Researcher: The binder covers a patch of helices and neighbouring loops on the target, UniProt A7UA95, where nonpolar side chains lie among charged and polar ones.

The target sequence is: ASLSLLSISDLVPDLQFIFFWMSNAIEILYFIQQKSPAYMQTIELMDDKAGSKESLLSATISANEEAMTILEEVIMYTFQQCVYYITKTLYVVLPGLLDCNPFGTEPSSEQCRRAAGVCVCAVCVMPEAVRRVVSVFQTTSDLLQQYQVHSEIQSQMFAYLFFFTNVSLFNQLIDKGPARGWFQRSRVLQIQASVKILLDWAKGAGHNHLAQKFFAKFCSTVTILASPPQQLSQMSWKALCAEHPSLKPVQLHRILTQYQLMAELGPLPIWQPSSEDEAYIYRTVDLLESFENH

The starting minibinder is: DPKEEVEAMLRAAERLLEEARKALEEGDFERAIELAEEAIFLIMYAMYEAEKYGTDPEVKLKLKEIMKKAEQILERAEEELKK

Here is the predicted structure of the unmutated complex.
């Protein structure tokens, strides 16, 4: 479908229809699984005058297997359609996270007085760009709960949404970051705060473990870029690889190169890749992640 | 003035974390979480301001150190709340 530039709210009626089909298919599948043994037992108790009992049992088993196969295909198809519509919306709104300012207003005088009896404020305002992303996740969560979709399917959907977010943000940062100024340290700190808002949503929604697993590459990238030079310059290549296993050596190398440029650091001996990693980096030309292999 | 504001944010974050630590010790895990989260966002803002206005590297390192303490308190409080 060509539903580009639509907000998630415009897609809710279509998503409701798809979730309705998905939920019904799940319920029917569960019913067959629950009731099949009892029905088979009823066949076992039938009077077998004509010797047809075994034929009926075989036909019943075959019909159950066919029905369950069809239902599983319906569930998979509706899942893929939900993901398709949701990720089209998400693709449009995610780039805004890289350009927004979560610290957009001056601290209020009340917060300054309250926080210490001194002038202190921490106001992490949810900018519209972050709100749009969170709204996609929240609307998805609300619909899944409204239709009582099985928890495993909910987990798979959010796992994919975090994976999609990870790939989209990482690729845009790597591809467009130098020209857009996204590697500047103050910008990275703004991105870090915006990401924190999304991660807090994930934790409150019960999906922290999925975000930790599937959003890891982008989060590791931001963590490295946000680190003070005095601290990061003391970490060896080996230590950085161990602390950030989600990053391929070629990706880590590129991130450190951008960090050196923005922090005005020369090459650091401690960041020299191991001989094995250096050979790998030299051979590897593709920095970007695929949306297909999560 | 911005450098003084960053240092005031650092001091306020330290006070929030001390209150969070006390709440954790008293078994008020929800309060400890709330205070630690407030401290974390204050520290993020302070880090941003420190970078924007070129504050002393020592302050930036202290902000990072305090952030680690805040995250540890948050993690501990969340673990205790699950029990």
């Amino acid at each position: 479908a060509s539903l580009s530039l639509l907000s998630i709210s415009d897609l809710v009626p279509d998503l409701q229809f798809i979730f309705f089909w998905m939920s019904n298919a799940i319920e029917i599948l569960y019913f067959i699984q629950q009731k099949s043994p009892a029905y088979m037992q009823t066949i076992e108790l039938m009077d077998d005058k004509a010797g047809s009992k075994e034929s009926l049992l075989s036909a019943t088993i075959s019909a159950n297997e066919e029905a369950m196969t069809i239902l599983e295909e319906v569930i998979m198809y509706t899942f893929q359609q939900c993901v398709y519509y949701i990720t089209k919306t998400l693709y449009v709104v995610l780039p805004g996270l890289l350009d927004c300012n979560p610290f957009g207003t001056e601290p209020s005088s009340e917060q300054c007085r309250r926080a210490a009896g001194v002038c202190v404020c921490a106001v992490c305002v949810m900018p519209e760009a972050v709100r749009r992303v969170v709204s996609v996740f929240q609307t998805t969560s609300d619909l899944l709960q409204q239709y009582q979709v099985h928890s495993e399917i909910q987990s798979q959907m959010f796992a994919y949404l975090f994976f999609f977010t990870n790939v989209s943000l990482f690729n845009q940062l790597i591809d467009k970051g130098p020209a857009r100024g996204w590697f500047q340290r103050s910008r990275v700190l703004q991105i870090q705060a915006s990401v924190k808002i999304l991660l807090d949503w994930a934790k409150g929604a019960g999906h922290n473990h999925l975000a930790q697993k599937f959003f890891a590459k982008f989060c590791s990238t931001v963590t490295i870029l946000a680190s003070p030079p005095q601290q990061l310059s003391q970490m060896s290549w080996k230590a950085l690889c161990a602390e950030h296993p989600s990053l391929k050596p070629v990706q880590l190398h590129r991130i450190l190169t951008q960090y050196q440029l923005m922090a005005e650091l020369g090459p650091l001996p401690i960041w020299q890749p191991s001989s094995e990693d250096e050979a790998y980096i030299y051979r590897t030309v593709d920095l970007l992640e695929s949306f297909e292999n999560h | 003035d911005p450098k003084e504001e960053v240092e005031a944010m650092l001091r306020a974050a330290e006070r929030l974390l001390e209150e969070a630590r006390k709440a954790l010790e008293e078994g008020d895990f929800e309060r400890a979480i709330e205070l630690a989260e407030e401290a974390i966002f204050l520290i993020m803002y302070a880090m941003y301001e420190a970078e924007k206005y070129g504050t002393d590297p020592e302050v930036k390192l202290k902000l990072k150190e305090i952030m680690k303490k805040a995250e540890q308190i948050l993690e501990r409080a969340e673990e205790e709340l699950k029990k």

How should I read the comparisons?

Modeller: All structures and binding effects here are computed predictions, not measurements. Each round makes substitutions in the working design, the best binder so far, and is judged against it.

Researcher: The first round is p.Phe41Leu. In the binder's second helix, Phe41 rests against target Lys196 and Ile197. What happens?

Modeller: Predicted binding is far weaker, and no reliable bound arrangement emerges. Leucine is still hydrophobic, but is probably too small to replace the ring.

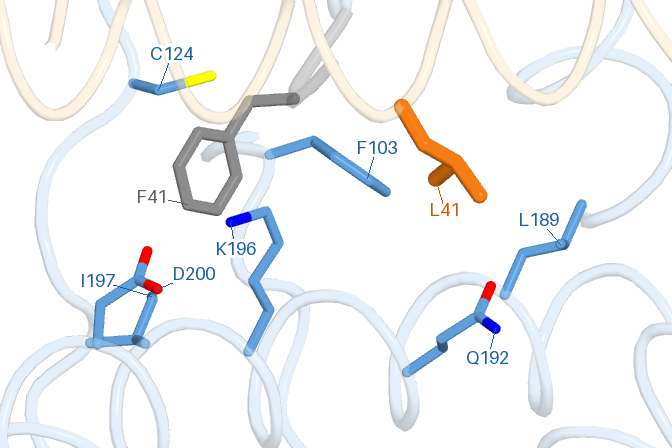
The p.Phe41Leu site, with the old side chain gray, the new one orange, and target residues including Lys196 and Ile197 blue. In every panel, a dashed line is a polar contact in that particular model; the text counts only contacts that most of the models share.

Researcher: What about p.Ala12Trp, in the first helix, where alanine has no lasting target contact?

Modeller: Predicted binding is essentially unchanged, so alanine stays. The tryptophan only grazes target Gly117. The binder shifts, gaining contacts with target Arg113 and Ala116 while its Glu37 loses salt bridges to Lys196 and Lys203. These changes may cancel out.

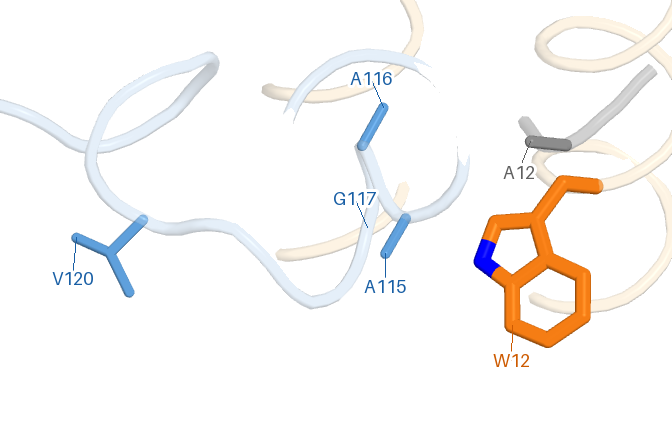
The p.Ala12Trp site with target Ala116 and Gly117.

Researcher: And p.Phe41Arg, replacing the ring that meets target Lys196 and Ile197?

Modeller: That gives much weaker predicted binding, with no dependable placement of the binder. A positive charge is probably unwelcome between a lysine and a nonpolar isoleucine.

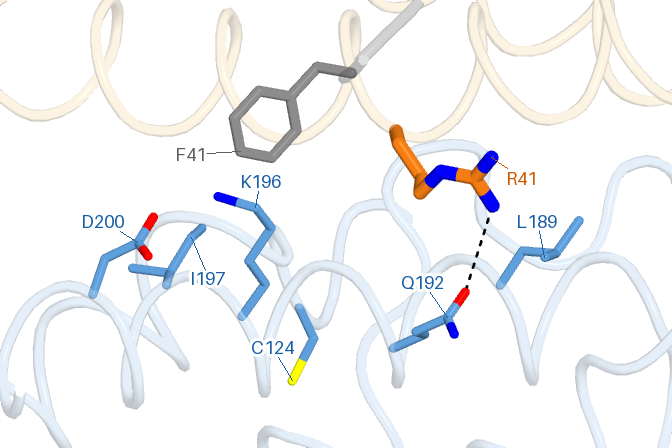
The p.Phe41Arg site with target Lys196, Ile197 and Asp200.

Researcher: How does p.Phe41Trp fare at that same contact?

Modeller: Predicted binding is stronger, and this becomes the working design. Trp41 keeps both partners and also reaches target Val123 and Ala193. Taken with leucine and arginine, this suggests that the site rewards a broad aromatic face.

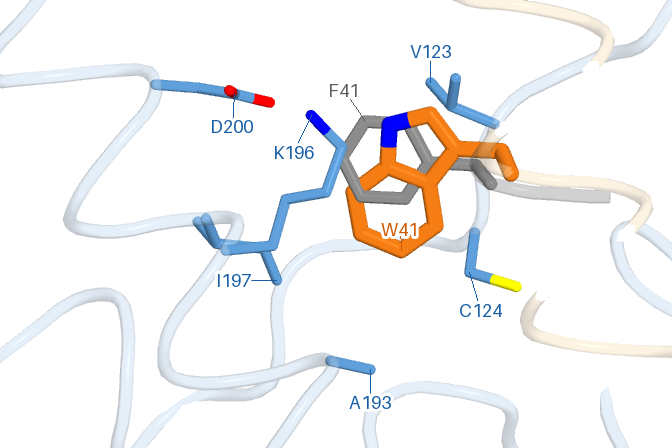
The p.Phe41Trp site with target Val123, Ala193, Lys196 and Ile197.

Researcher: Next, p.Tyr45Gln comes with p.Tyr48His. Both second-helix tyrosines touch target Phe103, and Tyr48 also meets Ser186, Leu189 and Gln190, hydrogen bonding to that glutamine.

Modeller: Binding is predicted to be far weaker, and the pair is dropped. The binder's position is too uncertain to assign contacts. Smaller polar side chains may cover Phe103 poorly, though neither substitution can be blamed alone.

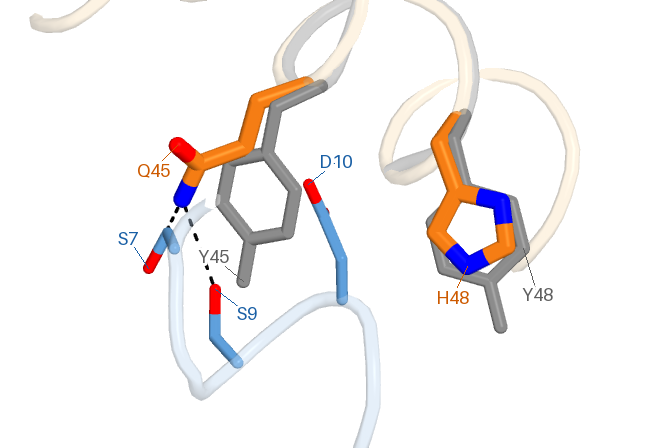
The p.Tyr45Gln and p.Tyr48His sites, with the old binder overlaid on the new pose, beside target Ser7, Ser9 and Asp10.

Researcher: What of p.Arg15Tyr with p.Pro57His? Arg15, in the first helix, has no steady target partner, while Pro57, in the third, touches target Gln230.

Modeller: Predicted binding is much weaker, so neither is kept. His57 still touches Gln230, and the binder gains contacts with target Val118, Val120 and Val123. The contacts don't explain the loss.

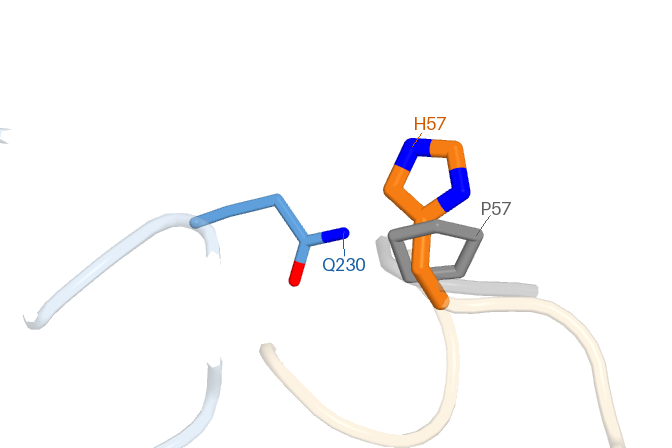
The p.Pro57His site with target Gln230.

Researcher: Then p.Tyr48Trp replaces the tyrosine that lies against target Phe103 and hydrogen bonds to Gln190. What follows?

Modeller: Far weaker predicted binding follows, without a trustworthy bound structure. The fused rings may be too bulky or the wrong shape for this spot.

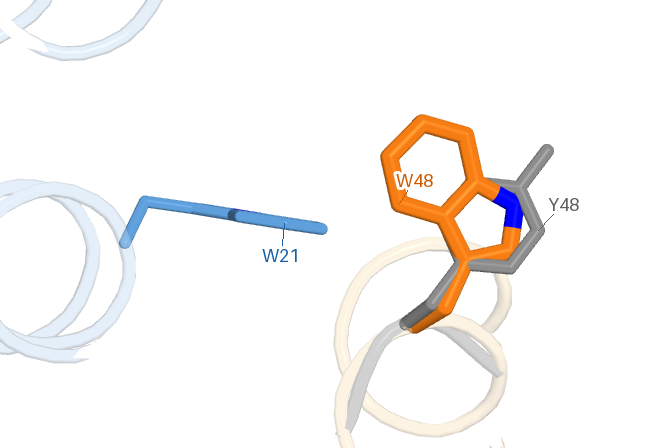
The p.Tyr48Trp site, with the old binder overlaid on the new pose, beside target Trp21.

Researcher: And p.Met44Trp? In the second helix, Met44 lies against target Gln192, Ala193 and Lys196.

Modeller: Predicted binding becomes much weaker, so methionine stays. Trp44 touches target Pro102, Phe103, Ala193, Lys196 and Ile197, but the binder sits differently. A rigid ring probably cannot fit where flexible methionine does without displacing the helix.

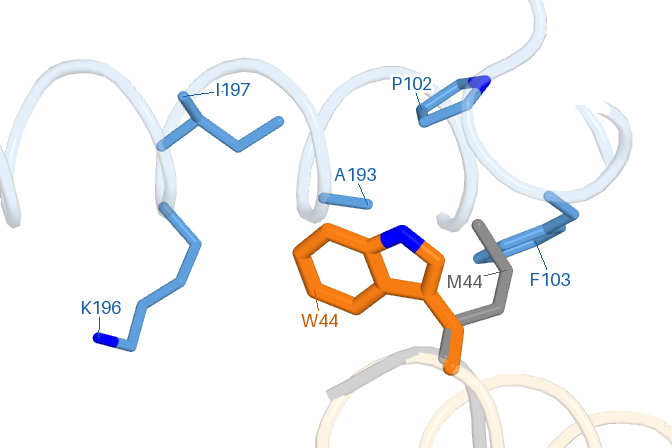
The p.Met44Trp site, with the old binder overlaid on the new pose, beside target Phe103, Ala193 and Lys196.

Researcher: This round pairs p.Tyr45Arg with p.Lys60Asp. Tyr45 leans on target Phe103, and Lys60, in the third helix, just brushes target Pro228.

Modeller: Together they make predicted binding stronger, and both enter the working design. Arg45 still lies against Phe103 and adds a hydrogen bond to its backbone, while Asp60 settles against Pro228. Arginine offers a long stem for packing and a tip that donates hydrogen bonds, which may suit this loop. Either substitution could account for the gain, however.

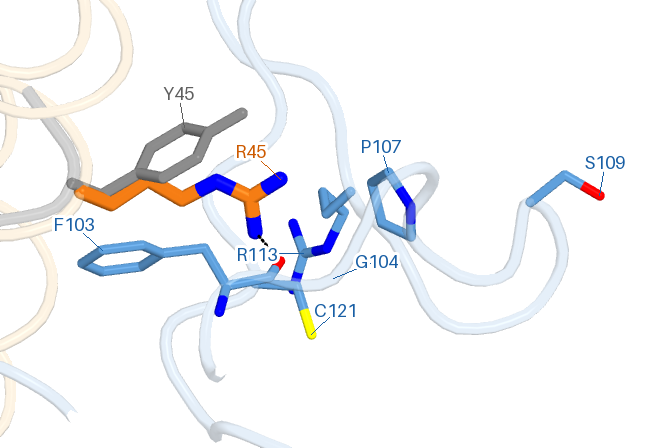
The p.Tyr45Arg site with target Phe103 and Gly104.

Researcher: What about p.Glu37Asp with p.Glu51Gln, both in the second helix? Glu37 forms a salt bridge with target Lys196, near the like-charged Asp200. Glu51 forms one with target Arg185 and touches Ser186 and Leu189.

Modeller: The prediction is weaker binding, so both glutamates remain. Asp37 keeps its bridge, whereas neutral Gln51 keeps only the packing. The binder also shifts, and its Met47 leaves target Leu189. The lost charge pair is a plausible cause, but the shorter Asp37 may contribute.

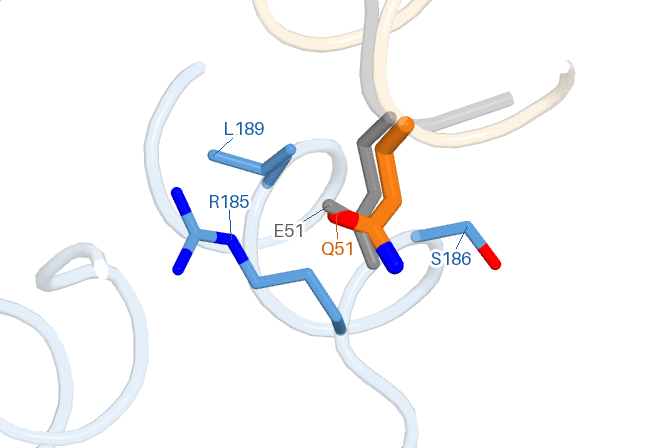
The p.Glu51Gln site with target Arg185, Ser186 and Leu189.

Researcher: Now take p.Tyr48Phe with p.Lys64Tyr. Tyr48 touches target Phe103 and Ser186 and hydrogen bonds to Gln190. Lys64, in the third helix, lies along target Pro228 and Gln231.

Modeller: Predicted binding comes out stronger, and both are carried forward. Each new ring keeps its predecessor's neighbours, although Phe48 cannot make the hydrogen bond, which therefore seems dispensable. Tyr64 may give the proline a flatter surface to rest on, but the two effects aren't separated.

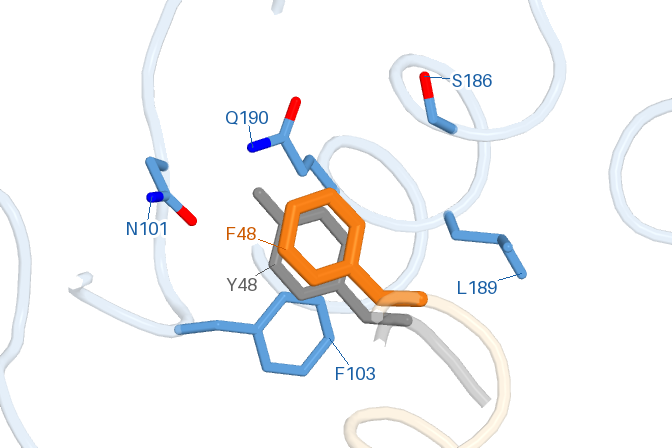
The p.Tyr48Phe site with target Phe103, Ser186 and Gln190.

Researcher: What does p.Leu42Ser do? That second-helix leucine makes no consistent target contact.

Modeller: It leaves predicted binding about level and isn't adopted. Ser42 scarcely reaches target Val123. Binder Arg45 gains contacts with target Gly104 and Val123, while binder Leu61 loses Gln231. Position 42 is probably peripheral.

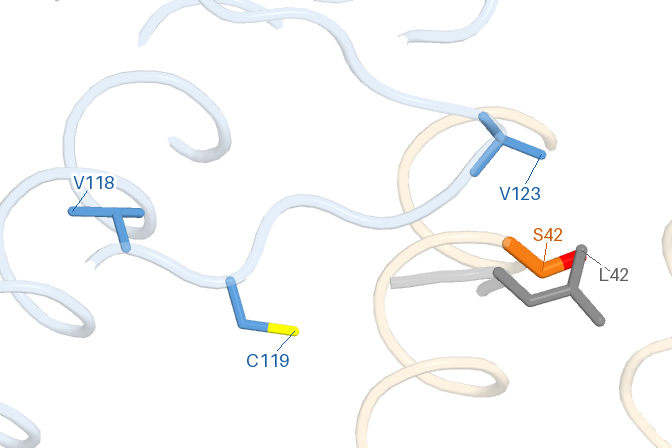
The p.Leu42Ser site with target Val118, Cys119 and Val123.

Researcher: And p.Phe48Ile, replacing the ring against target Phe103, Ser186 and Gln190?

Modeller: Predicted binding is weaker, so phenylalanine stays. Ile48 keeps Phe103 and Gln190 but trades Ser186 for Leu189 as the binder shifts. With tryptophan also disfavored, a single six-membered ring seems to fit best.

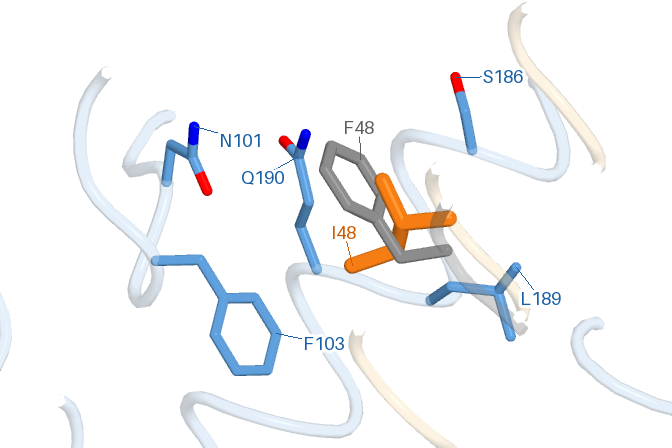
The p.Phe48Ile site with target Phe103, Ser186, Leu189 and Gln190.

Researcher: How about p.Ala8Tyr with p.Tyr64Ser? Ala8, in the first helix, skims target Val118, and Tyr64 rests on target Pro228 and Gln231.

Modeller: Predicted binding is about the same, and the working design stands. Tyr8 meets target Arg113 and Ala116, hydrogen bonding to the arginine's backbone. Ser64 keeps Pro228 and hydrogen bonds to Gln231. Gains along the first helix may offset packing lost along the second.

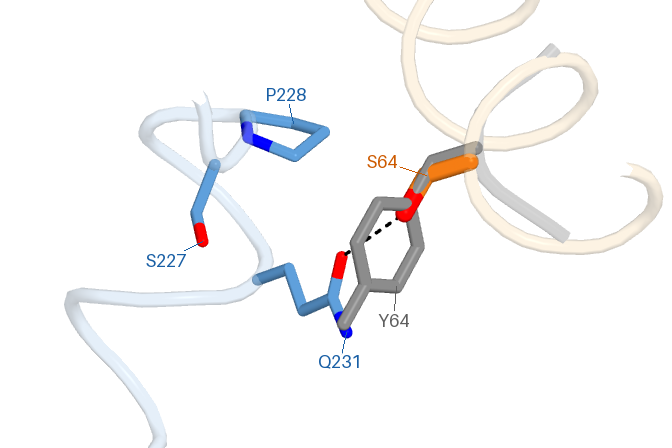
The p.Tyr64Ser site with target Ser227, Pro228 and Gln231.

Researcher: Which design ranks highest overall?

Modeller: The one carrying p.Phe41Trp, p.Tyr45Arg, p.Tyr48Phe, p.Lys60Asp and p.Lys64Tyr. Its predicted binding is far stronger than the starting binder's, and its interface is modelled with confidence.

Its sequence is: DPKEEVEAMLRAAERLLEEARKALEEGDFERAIELAEEAIWLIMRAMFEAEKYGTDPEVDLKLYEIMKKAEQILERAEEELKK

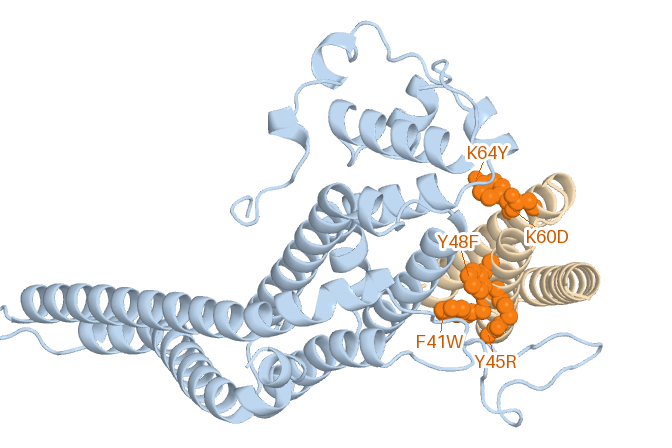
The whole complex, with the target pale blue, the binder pale orange, and side chains that differ from the start as orange spheres.

Researcher: So what does this target want from a binder?

Modeller: The predictions favor an interface carried by the binder's second helix, with carefully sized nonpolar side chains. That means a large aromatic at 41 against target Ala193, Lys196 and Ile197, flexible methionine at 44, and a six-membered ring at 48 against target Phe103 and Gln190.

Around that core, the favored design pairs acids with the target's positive charges: binder Glu37 with Lys196 and Lys203, Glu78 with Lys203, and Glu51 and Asp60 with Arg185. Binder Arg45 meets target Phe103, and binder Tyr64 covers target Pro228, though the support for positions 37, 45, 51, 60 and 64 comes only from paired substitutions.

The predictions argue against leucine or arginine at 41, tryptophan at 44 or 48, and isoleucine at 48. Extra contacts from the first helix bring no net predicted gain in these variants, so the fit of the core comes first.